# Nanobody substitutions at the interface with LolA

The target was the outer membrane lipoprotein carrier protein LolA from Weeksella virosa.

Target sequence: MKKLAILFLVLLATFSLAQNRMSYNEIINFKKSVKTEMNKINTFSATFTETKHLSFLKKPTVSKGKFYLQNPNKVLWQYTSPSKTSVIFVDNKITLKQANKSKTTDLSRQKNFAQLNALIIGSFNGDLFDNPAFESDFYTNTKGFLVRLMPKSKTAKKYLKRIELQFDKQVDMVSEVKLIEPSNDYTQILFSNKSINPNISPSIFRP

Starting nanobody, numbered sequentially along the chain: QVQLVESGGGLVQPGRSLRLSCAASGYEVFLSRSAWYRQAPGKQRELVASIAINGETAYADSVKGRFTISRDNGKNTVYLQMNSLKPEDTAVYYCNVFYGPYWGQGTQVTVSS

Modelled complex:
């Protein structure tokens, strides 16, 4: 039994450590790297997988699609499964397109959603980490860099516990977004097949 | 401010159907996930069904195949179609949007012979 106890302790030790808090200088260098890469980007596209983890369900739900960005302020989430839906952010407006119908609203009337949209766009324009609505923590891990964003306001805390952004080691671009709710239900978005400065028809952002 | 008004509850016999409505004002229902919860006497409030921005739906195991959540963005309304009702479905049903702070008054559903 002594051999099994020793082996068990070694196995426990090997499960430790997935991330380290970044030093002040590491944070400065990371922020600079992200801003430098974002300044090179006029357009961006990727494939995404969105997984929703709801505490009352045995299995998460899965949605897939294509993500398009045209700087400074055009974003399209084009869901392709399980159903076709487009979510378009242009000129401080959000449009939902589904089954030949569309609905548009002005984000200025939806303050909490306008803040979230600004974070999505800020992820790609290099201004993300200076958003005064959030406290930020910075980590390194085996995948690269992890940023945790916690809302400051009492109102925002009712809707959002934190956002986690994962960046790759080699390219300081977001590869995973996790949105965690006060209930600890969460949405995870994984980006793959990333393309920098592809040709994108302007018409895909039209309502 | 955001207001949610549930309606469509009532007393029905087992095996019958009801359709619940949640009319929203001060908030566009397509901007976030919407959900139906229920609370039976002496029990905690539980999720019944949800609908995401992209239209994807999710259901508690106890209601799968019998209940259908839907959304009409033009009417700013969320629905719950409840078929094959059972006595165990007896509860106050609540509509919720944008996670927690916006609840309606609820609508009573009672299933008994």
């Amino acid at each position: 039994m002594k051999k099994l106890a020793i082996l068990f302790l070694v196995l426990l030790a090997t499960f430790s450590l997935a991330q380290n808090r970044m030093s002040y200088n590491e944070i400065i260098n990371f922020k600079k790297s992200v801003k430098t890469e974002m300044n090179k980007i006029n357009t961006f596209s990727a494939t995404f997988t969105e997984t929703k983890h709801l505490s009352f369900l045995k299995k998460p739900t899965v949605s897939k699609g294509k993500f398009y960005l045209q700087n400074p302020n055009k974003v399209l989430w084009q869901y392709t499964s399980p159903s076709k839906t487009s979510v378009i952010f242009v000129d401080n407006k959000i449009t939902l397109k589904q089954a030949n119908k569309s609905k548009t609203t002005d984000l200025s009337r939806q303050k909490n959603f306008a803040q979230l949209n600004a974070l999505i766009i800020g992820s790609f324009n290099g201004d993300l980490f200076d958003n005064p609505a959030f406290e930020s923590d910075f980590y390194t891990n085996t995948k690269g860099f992890l940023v945790r964003l916690m809302p400051k306001s009492k109102t925002a805390k009712k809707y959002l516990k934190r956002i986690e952004l994962q960046f790759d080691k080699q390219v300081d671009m977001v590869s995973e977004v996790k949105l965690i709710e006060p209930s600890n239900d969460y949405t995870q978005i994984l980006f793959s097949n990333k393309s920098i400065n592809p040709n994108i028809s302007p018409s895909i952002f039209r309502p | 401010q955001v207001q949610l008004v549930e309606s469509g509850g009532g007393l029905v016999q087992p095996g019958r159907s009801l359709r619940l409505s949640c009319a929203a004002s001060g908030y566009e229902v397509f901007l976030s996930r919407s959900a139906w919860y229920r609370q039976a006497p002496g029990k905690q409030r539980e999720l019944v069904a949800s609908i995401a921005i992209n239209g994807e739906t999710a259901y508690a195991d106890s209601v799968k195949g019998r209940f259908t959540i839907s959304r009409d963005n033009g009417k700013n309304t969320v629905y719950l179609q409840m078929n094959s009702l059972k006595p165990e479905d007896t509860a106050v049903y609540y509509c919720n949007v944008f996670y927690g702070p916006y609840w309606g008054q609820g609508t009573q559903v009672t299933v008994s012979s």

All structures and binding outcomes here were computed predictions of the interface, not measurements.

## The CDR3 and CDR2 loops

The first mutant put glycine in place of Pro101, a CDR3 residue resting on target Tyr159. With this substitution, predicted binding went up, and the mutant became the running best. Glycine hardly reached Tyr159, but binder Phe98 traded target Asn112 for Glu181, and binder Tyr99 traded Glu181 for Phe113. A more flexible backbone may have let these aromatics resettle.

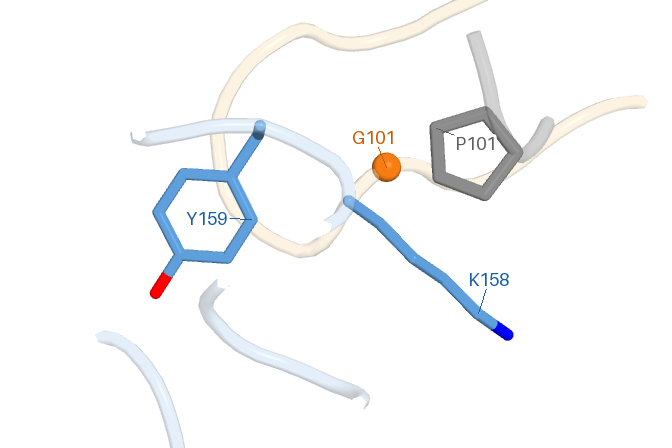
Glycine in place of Pro101 near target Lys158 and Tyr159, with the old side chain gray, the new one orange and target residues blue. The close-ups each come from a single predicted structure, whose polar contacts are dashed; the text counts only contacts that most of the models share.

Next came tyrosine in place of Ile53 in CDR2, which grazed target Thr85, Val87 and Leu96. The verdict was greatly reduced predicted binding, so isoleucine stayed. No reliable pose emerged; perhaps the ring was too bulky for that spot.

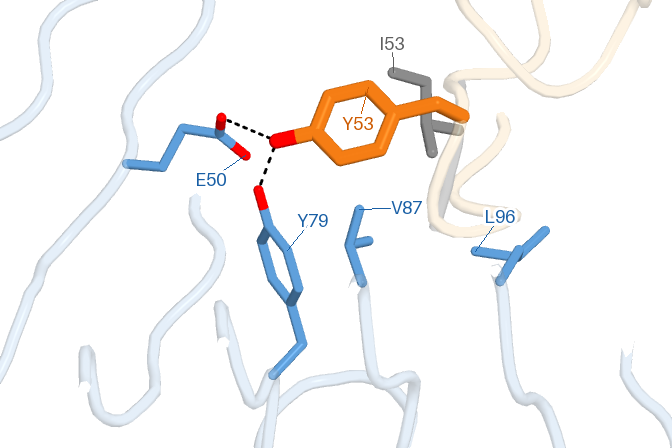
Tyrosine in place of Ile53, with target Glu50, Tyr79, Val87 and Leu96.

## CDR1 and the target's strands

Aspartate was tried in place of Phe30, which lay against target Ile94, Leu96, Lys103 and Thr105. Swapped into the running best, it severely impaired predicted binding and was dropped. The complex could not be modelled convincingly. A short, charged side chain was probably a poor cover for this largely nonpolar patch.

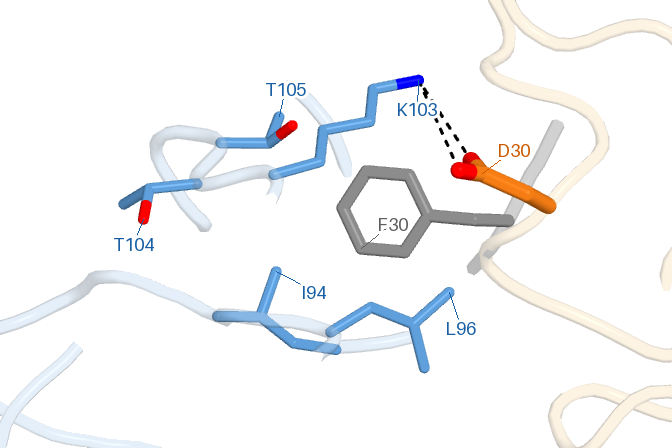
Aspartate in place of Phe30, with target Ile94, Leu96 and Lys103 to Thr105.

Another mutant had tryptophan in place of Phe30, on the same four target residues. The way I saw it, this was a predicted gain for binding, and it became the running best. Tryptophan kept all four and added target Thr104, while binder Glu28 exchanged its salt bridge to target Lys103 for a hydrogen bond to Thr105. The broader ring likely covered the patch more fully.

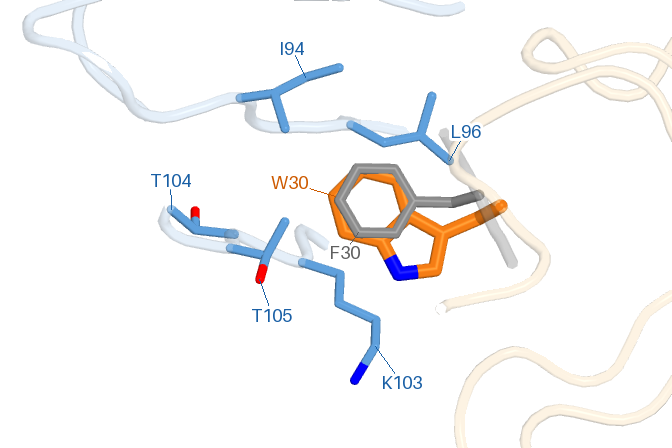
Tryptophan in place of Phe30, with target Ile94, Leu96 and Lys103 to Thr105.

Serine went in place of Arg33, which formed a salt bridge with target Glu181. Once that was made, modelled binding went down, and arginine stayed. Serine only brushed target Lys52, and binder Phe98 also left Glu181. Losing the charge pair was the likely cost.

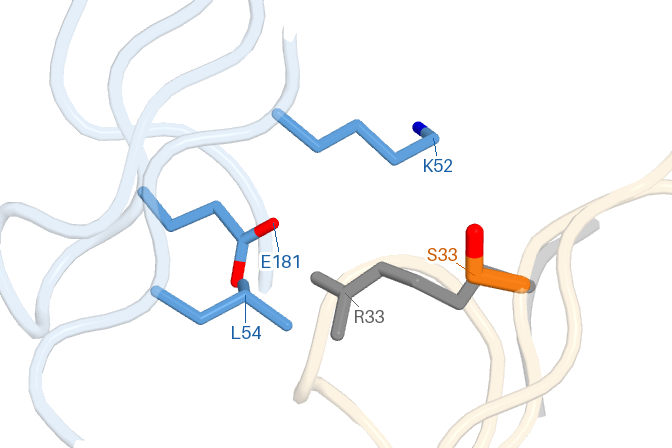
Serine in place of Arg33, with target Lys52, Leu54 and Glu181.

## CDR2 and its neighbours

Valine was tested in place of Ala58, which lightly touched target Leu57 and Thr61. The computed verdict was much weaker binding, and alanine remained. Valine packed against target Leu54, Phe56 and Leu57, but binder Glu46 lost target Phe56 and binder Leu47 lost target Leu54. The added bulk may have pushed that loop off the framework.

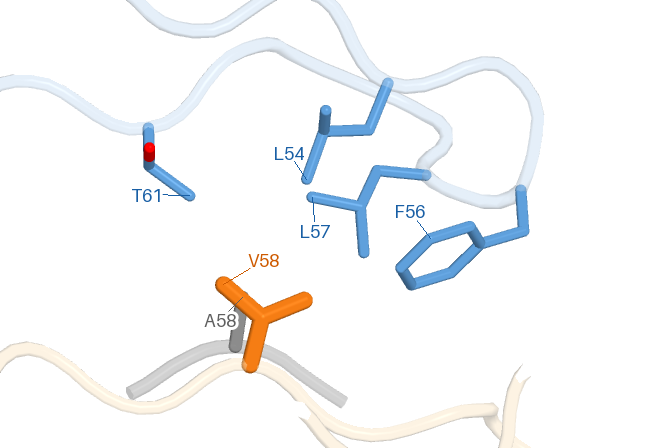
Valine in place of Ala58, with target Leu54, Phe56, Leu57 and Thr61.

A double mutant carried glutamate in place of Trp30, on the target's Ile94 and Leu96 patch, and glycine in place of Tyr59, which skimmed target Leu57. In the running best, the pair badly impaired predicted binding, and neither was kept. There was no trustworthy pose. The result echoed aspartate at binder position 30, though the two substitutions could not be separated.

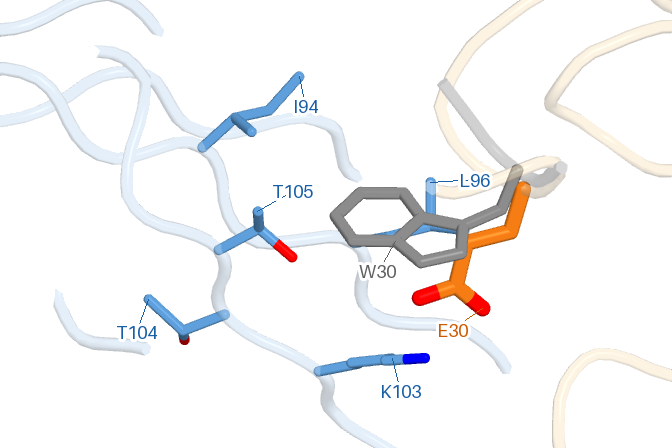
Glutamate in place of Trp30, with target Ile94, Leu96 and Lys103 to Thr105.

Histidine went in place of Asn54, which hydrogen-bonded to target Ser63, packed against Tyr79 and Thr85, and made backbone hydrogen bonds with Thr85 and Gln98. I read this as a predicted loss, and asparagine stayed. Histidine preserved all those contacts, so they did not explain the drop.

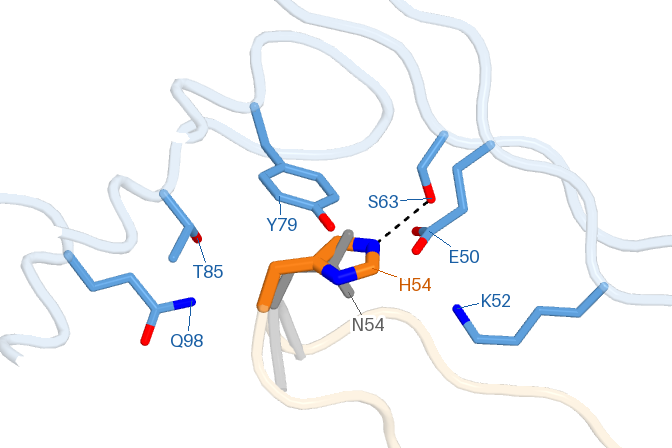
Histidine in place of Asn54, with target Glu50, Lys52, Ser63, Tyr79, Thr85 and Gln98.

## Around the CDR3 tip

Arginine was put in place of Gly100, which sat at the edge of target Lys158 and Tyr159. Predicted binding stayed about level, so the running best kept glycine. Arginine gained a hydrogen bond to target Ser55, packing on Ser183 and a salt bridge with Asp185. Losses elsewhere, including binder Phe98's contact with target Glu181, may have cancelled these gains.

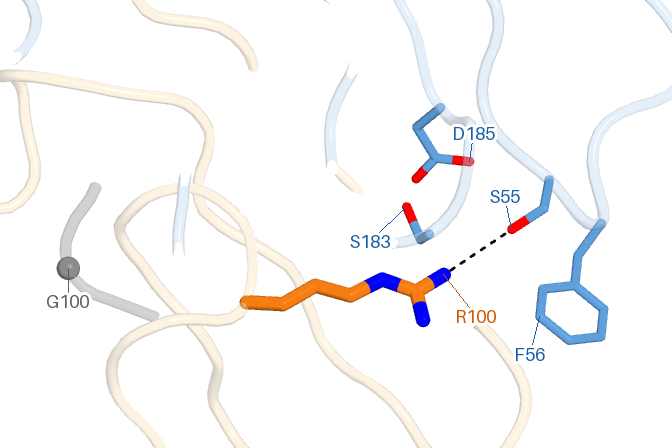
Arginine in place of Gly100, with the old binder overlaid on the new pose and target Ser55, Phe56, Ser183 and Asp185.

Then came glutamine in place of Tyr99, which packed against target Asn112, Phe113, Leu116 and Tyr159 and hydrogen-bonded to Asn112's backbone. The verdict was reduced predicted binding, and tyrosine remained. Glutamine packed only against target Glu181, suggesting that a polar side chain suited the hydrophobic helical surface poorly.

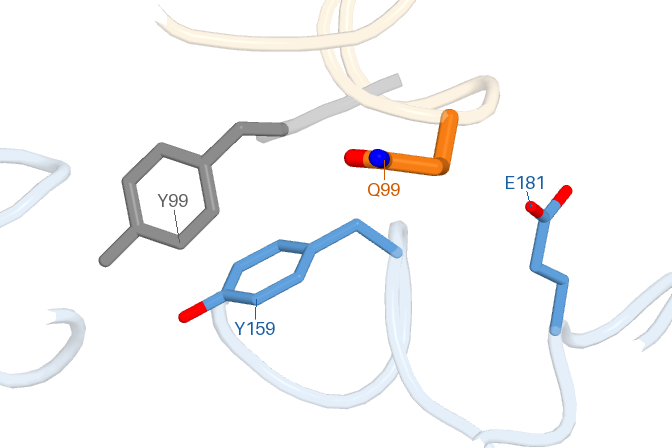
Glutamine in place of Tyr99, with the old binder overlaid on the new pose and target Tyr159 and Glu181.

## The strand face and adjoining loops

Histidine was tried in place of Ala52, which scarcely reached target Lys52. Swapped in, it boosted modelled binding and gave a new running best. It hydrogen-bonded to target Glu50 and packed against Lys52 and Tyr79, apparently filling spare room while offering the acid a polar partner.

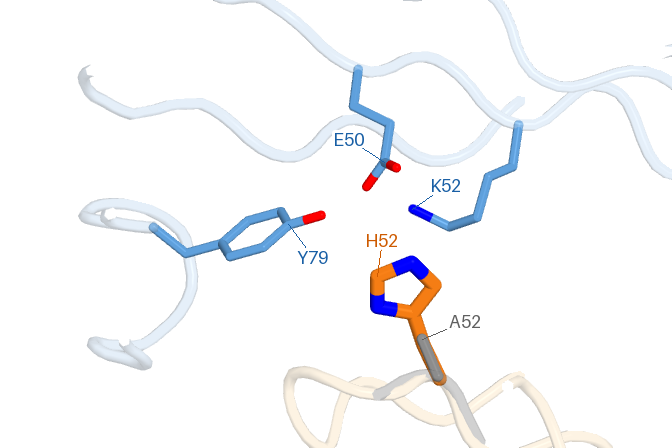
Histidine in place of Ala52, with target Glu50, Lys52 and Tyr79.

Another pairing put arginine in place of Trp30, still on the target's Ile94 and Leu96 patch, and glutamate in place of Gly100, just touching target Thr155 and Tyr159. To my eye this was a large predicted loss, and both were discarded. No dependable pose was found. Charge at binder position 30 was again a suspect, but the glutamate could have contributed.

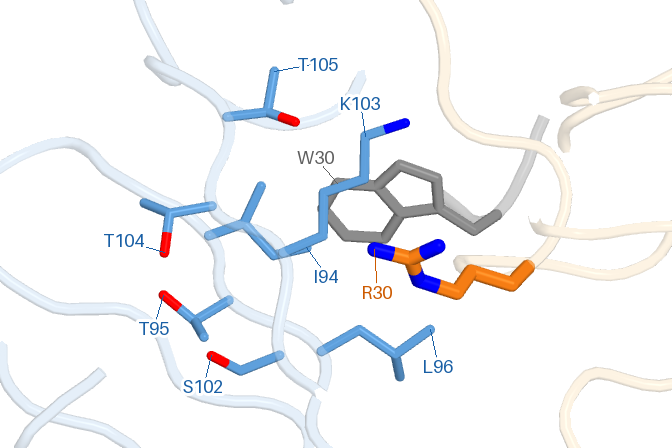
Arginine in place of Trp30, with target Ile94 to Leu96 and Ser102 to Thr105.

The next mutant had leucine in place of Gly55, which grazed target Gln98, and glutamine in place of Glu56, which formed a salt bridge with target Lys52, hydrogen-bonded to Ser63 and rested on Pro82. With both made, predicted binding rose, and they joined the running best. Leucine packed against target Gln98. Glutamine gave up the salt bridge, kept the other two contacts and hydrogen-bonded to target Val62's backbone. Either substitution, or both, could have supplied the gain.

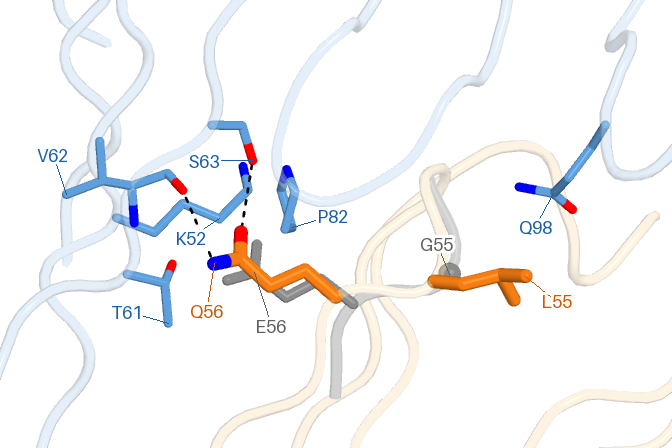
Leucine in place of Gly55 and glutamine in place of Glu56, with target Lys52, Thr61 to Ser63, Pro82 and Gln98.

Methionine went in place of Asn54, which still touched target Ser63, Tyr79 and Thr85 and now made a backbone hydrogen bond with Ser83. The verdict was sharply reduced predicted binding, so asparagine stayed. Methionine reached target Val87 and Leu96 but lost both hydrogen bonds. Taken with histidine, this suggested a site preferring something both small and polar.

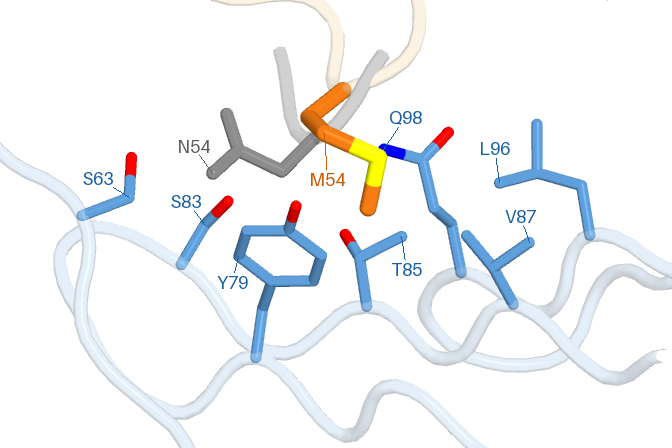
Methionine in place of Asn54, with target Ser63, Tyr79, Ser83, Thr85, Val87, Leu96 and Gln98.

## CDR3 against the helices

Isoleucine was tested in place of Tyr99, then lying on target Phe113, Leu116 and Tyr159. Swapped into the running best, it left computed binding essentially unaltered and was not adopted. It packed against target Asn112 and Phe113. Given the glutamine result, hydrophobic character seemed to matter more here than a ring.

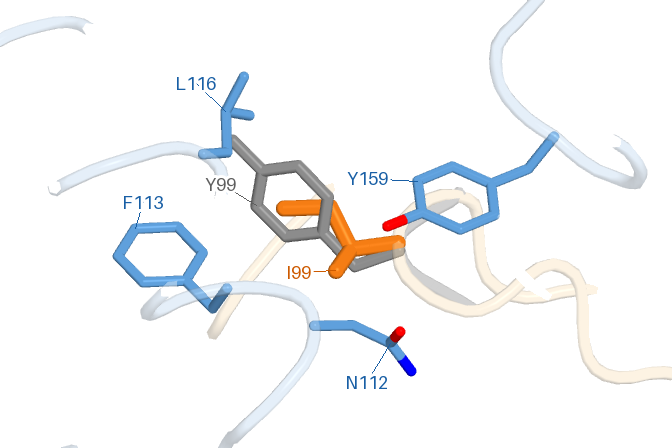
Isoleucine in place of Tyr99, with target Asn112, Phe113, Leu116 and Tyr159.

Isoleucine also went in place of Phe98, which contacted target Tyr159 and Glu181. As I saw it, this was a predicted loss, and phenylalanine remained. Isoleucine held only Glu181, probably lacking the reach to touch both.

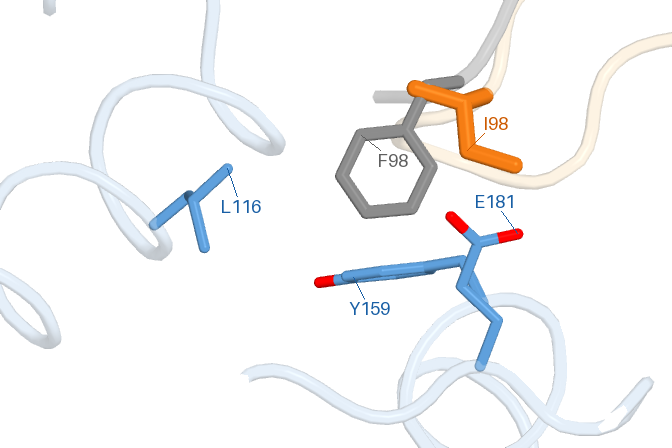
Isoleucine in place of Phe98, with target Leu116, Tyr159 and Glu181.

Another mutant had glycine in place of Phe98, between the same two target residues. Expected binding fell, and the running best stood. Glycine lost Glu181 and only skimmed Tyr159, again suggesting that the ring bridged them.

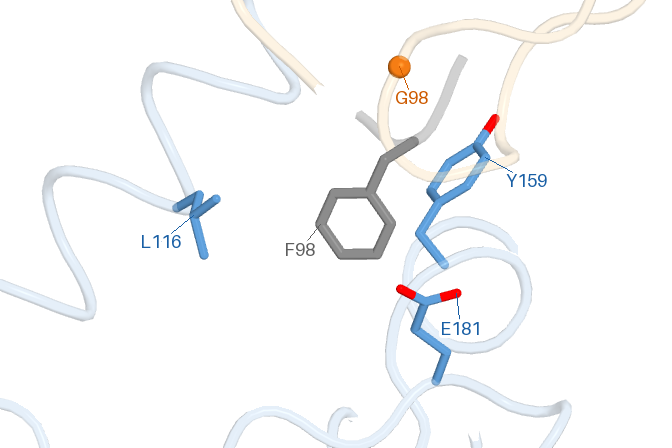
Glycine in place of Phe98, with target Leu116, Tyr159 and Glu181.

## CDR2 beside target Tyr79

One mutant put tyrosine in place of both His52, which contacted target Glu50, Lys52 and Tyr79, and Asn54, which contacted target Ser63, Tyr79, Ser83 and Thr85. The verdict was far weaker predicted binding, and neither was retained. Binder Tyr52 kept only target Lys52, while binder Tyr54 hydrogen-bonded to target Glu50 and Lys52 but lost Ser63. Two large rings may have crowded the site, though neither could be blamed alone.

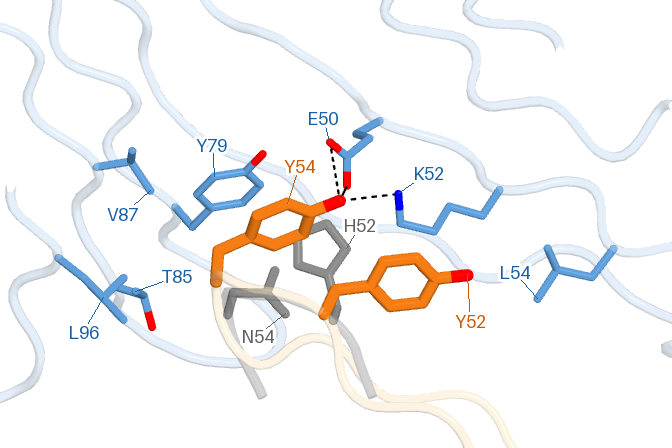
Tyrosine in place of His52 and Asn54, with target Glu50, Lys52, Leu54, Tyr79, Thr85, Val87 and Leu96.

## What LolA wants from a binder

The overall best carried Trp30, His52, Leu55, Gln56 and Gly101. Its interface was confidently modelled, and its predicted binding was far better than the starting design's.

Final sequence: QVQLVESGGGLVQPGRSLRLSCAASGYEVWLSRSAWYRQAPGKQRELVASIHINLQTAYADSVKGRFTISRDNGKNTVYLQMNSLKPEDTAVYYCNVFYGGYWGQGTQVTVSS

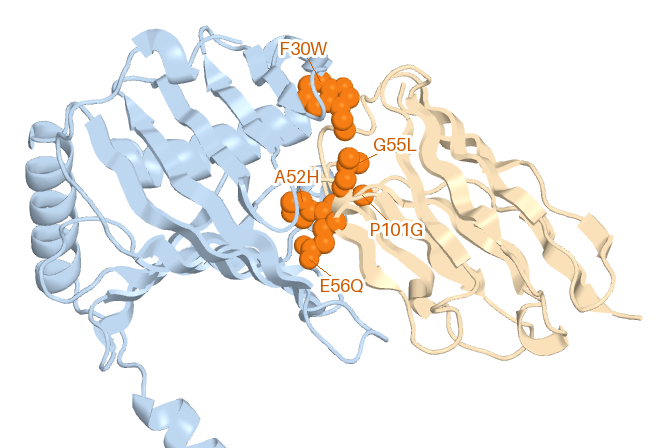
The whole final complex, with the target pale blue, the binder pale orange and side chains differing from the start as orange spheres.

The predictions favored a large aromatic at binder position 30, covering target Ile94, Leu96 and Lys103 to Thr105, and Arg33 paired with target Glu181. In CDR2 they favored histidine at 52 facing target Glu50, a small polar asparagine at 54 beside target Ser63, and Leu55 with Gln56 as a pair. In CDR3 they favored phenylalanine at 98 against target Tyr159, a hydrophobic residue at 99 against target Phe113, and glycine over proline at 101.

They disfavored charge at binder position 30, larger side chains at 53, 54 and 58, smaller ones at 33 and 98, and polar glutamine at 99. Extra contacts alone did not ensure better predicted binding, especially when existing ones were displaced.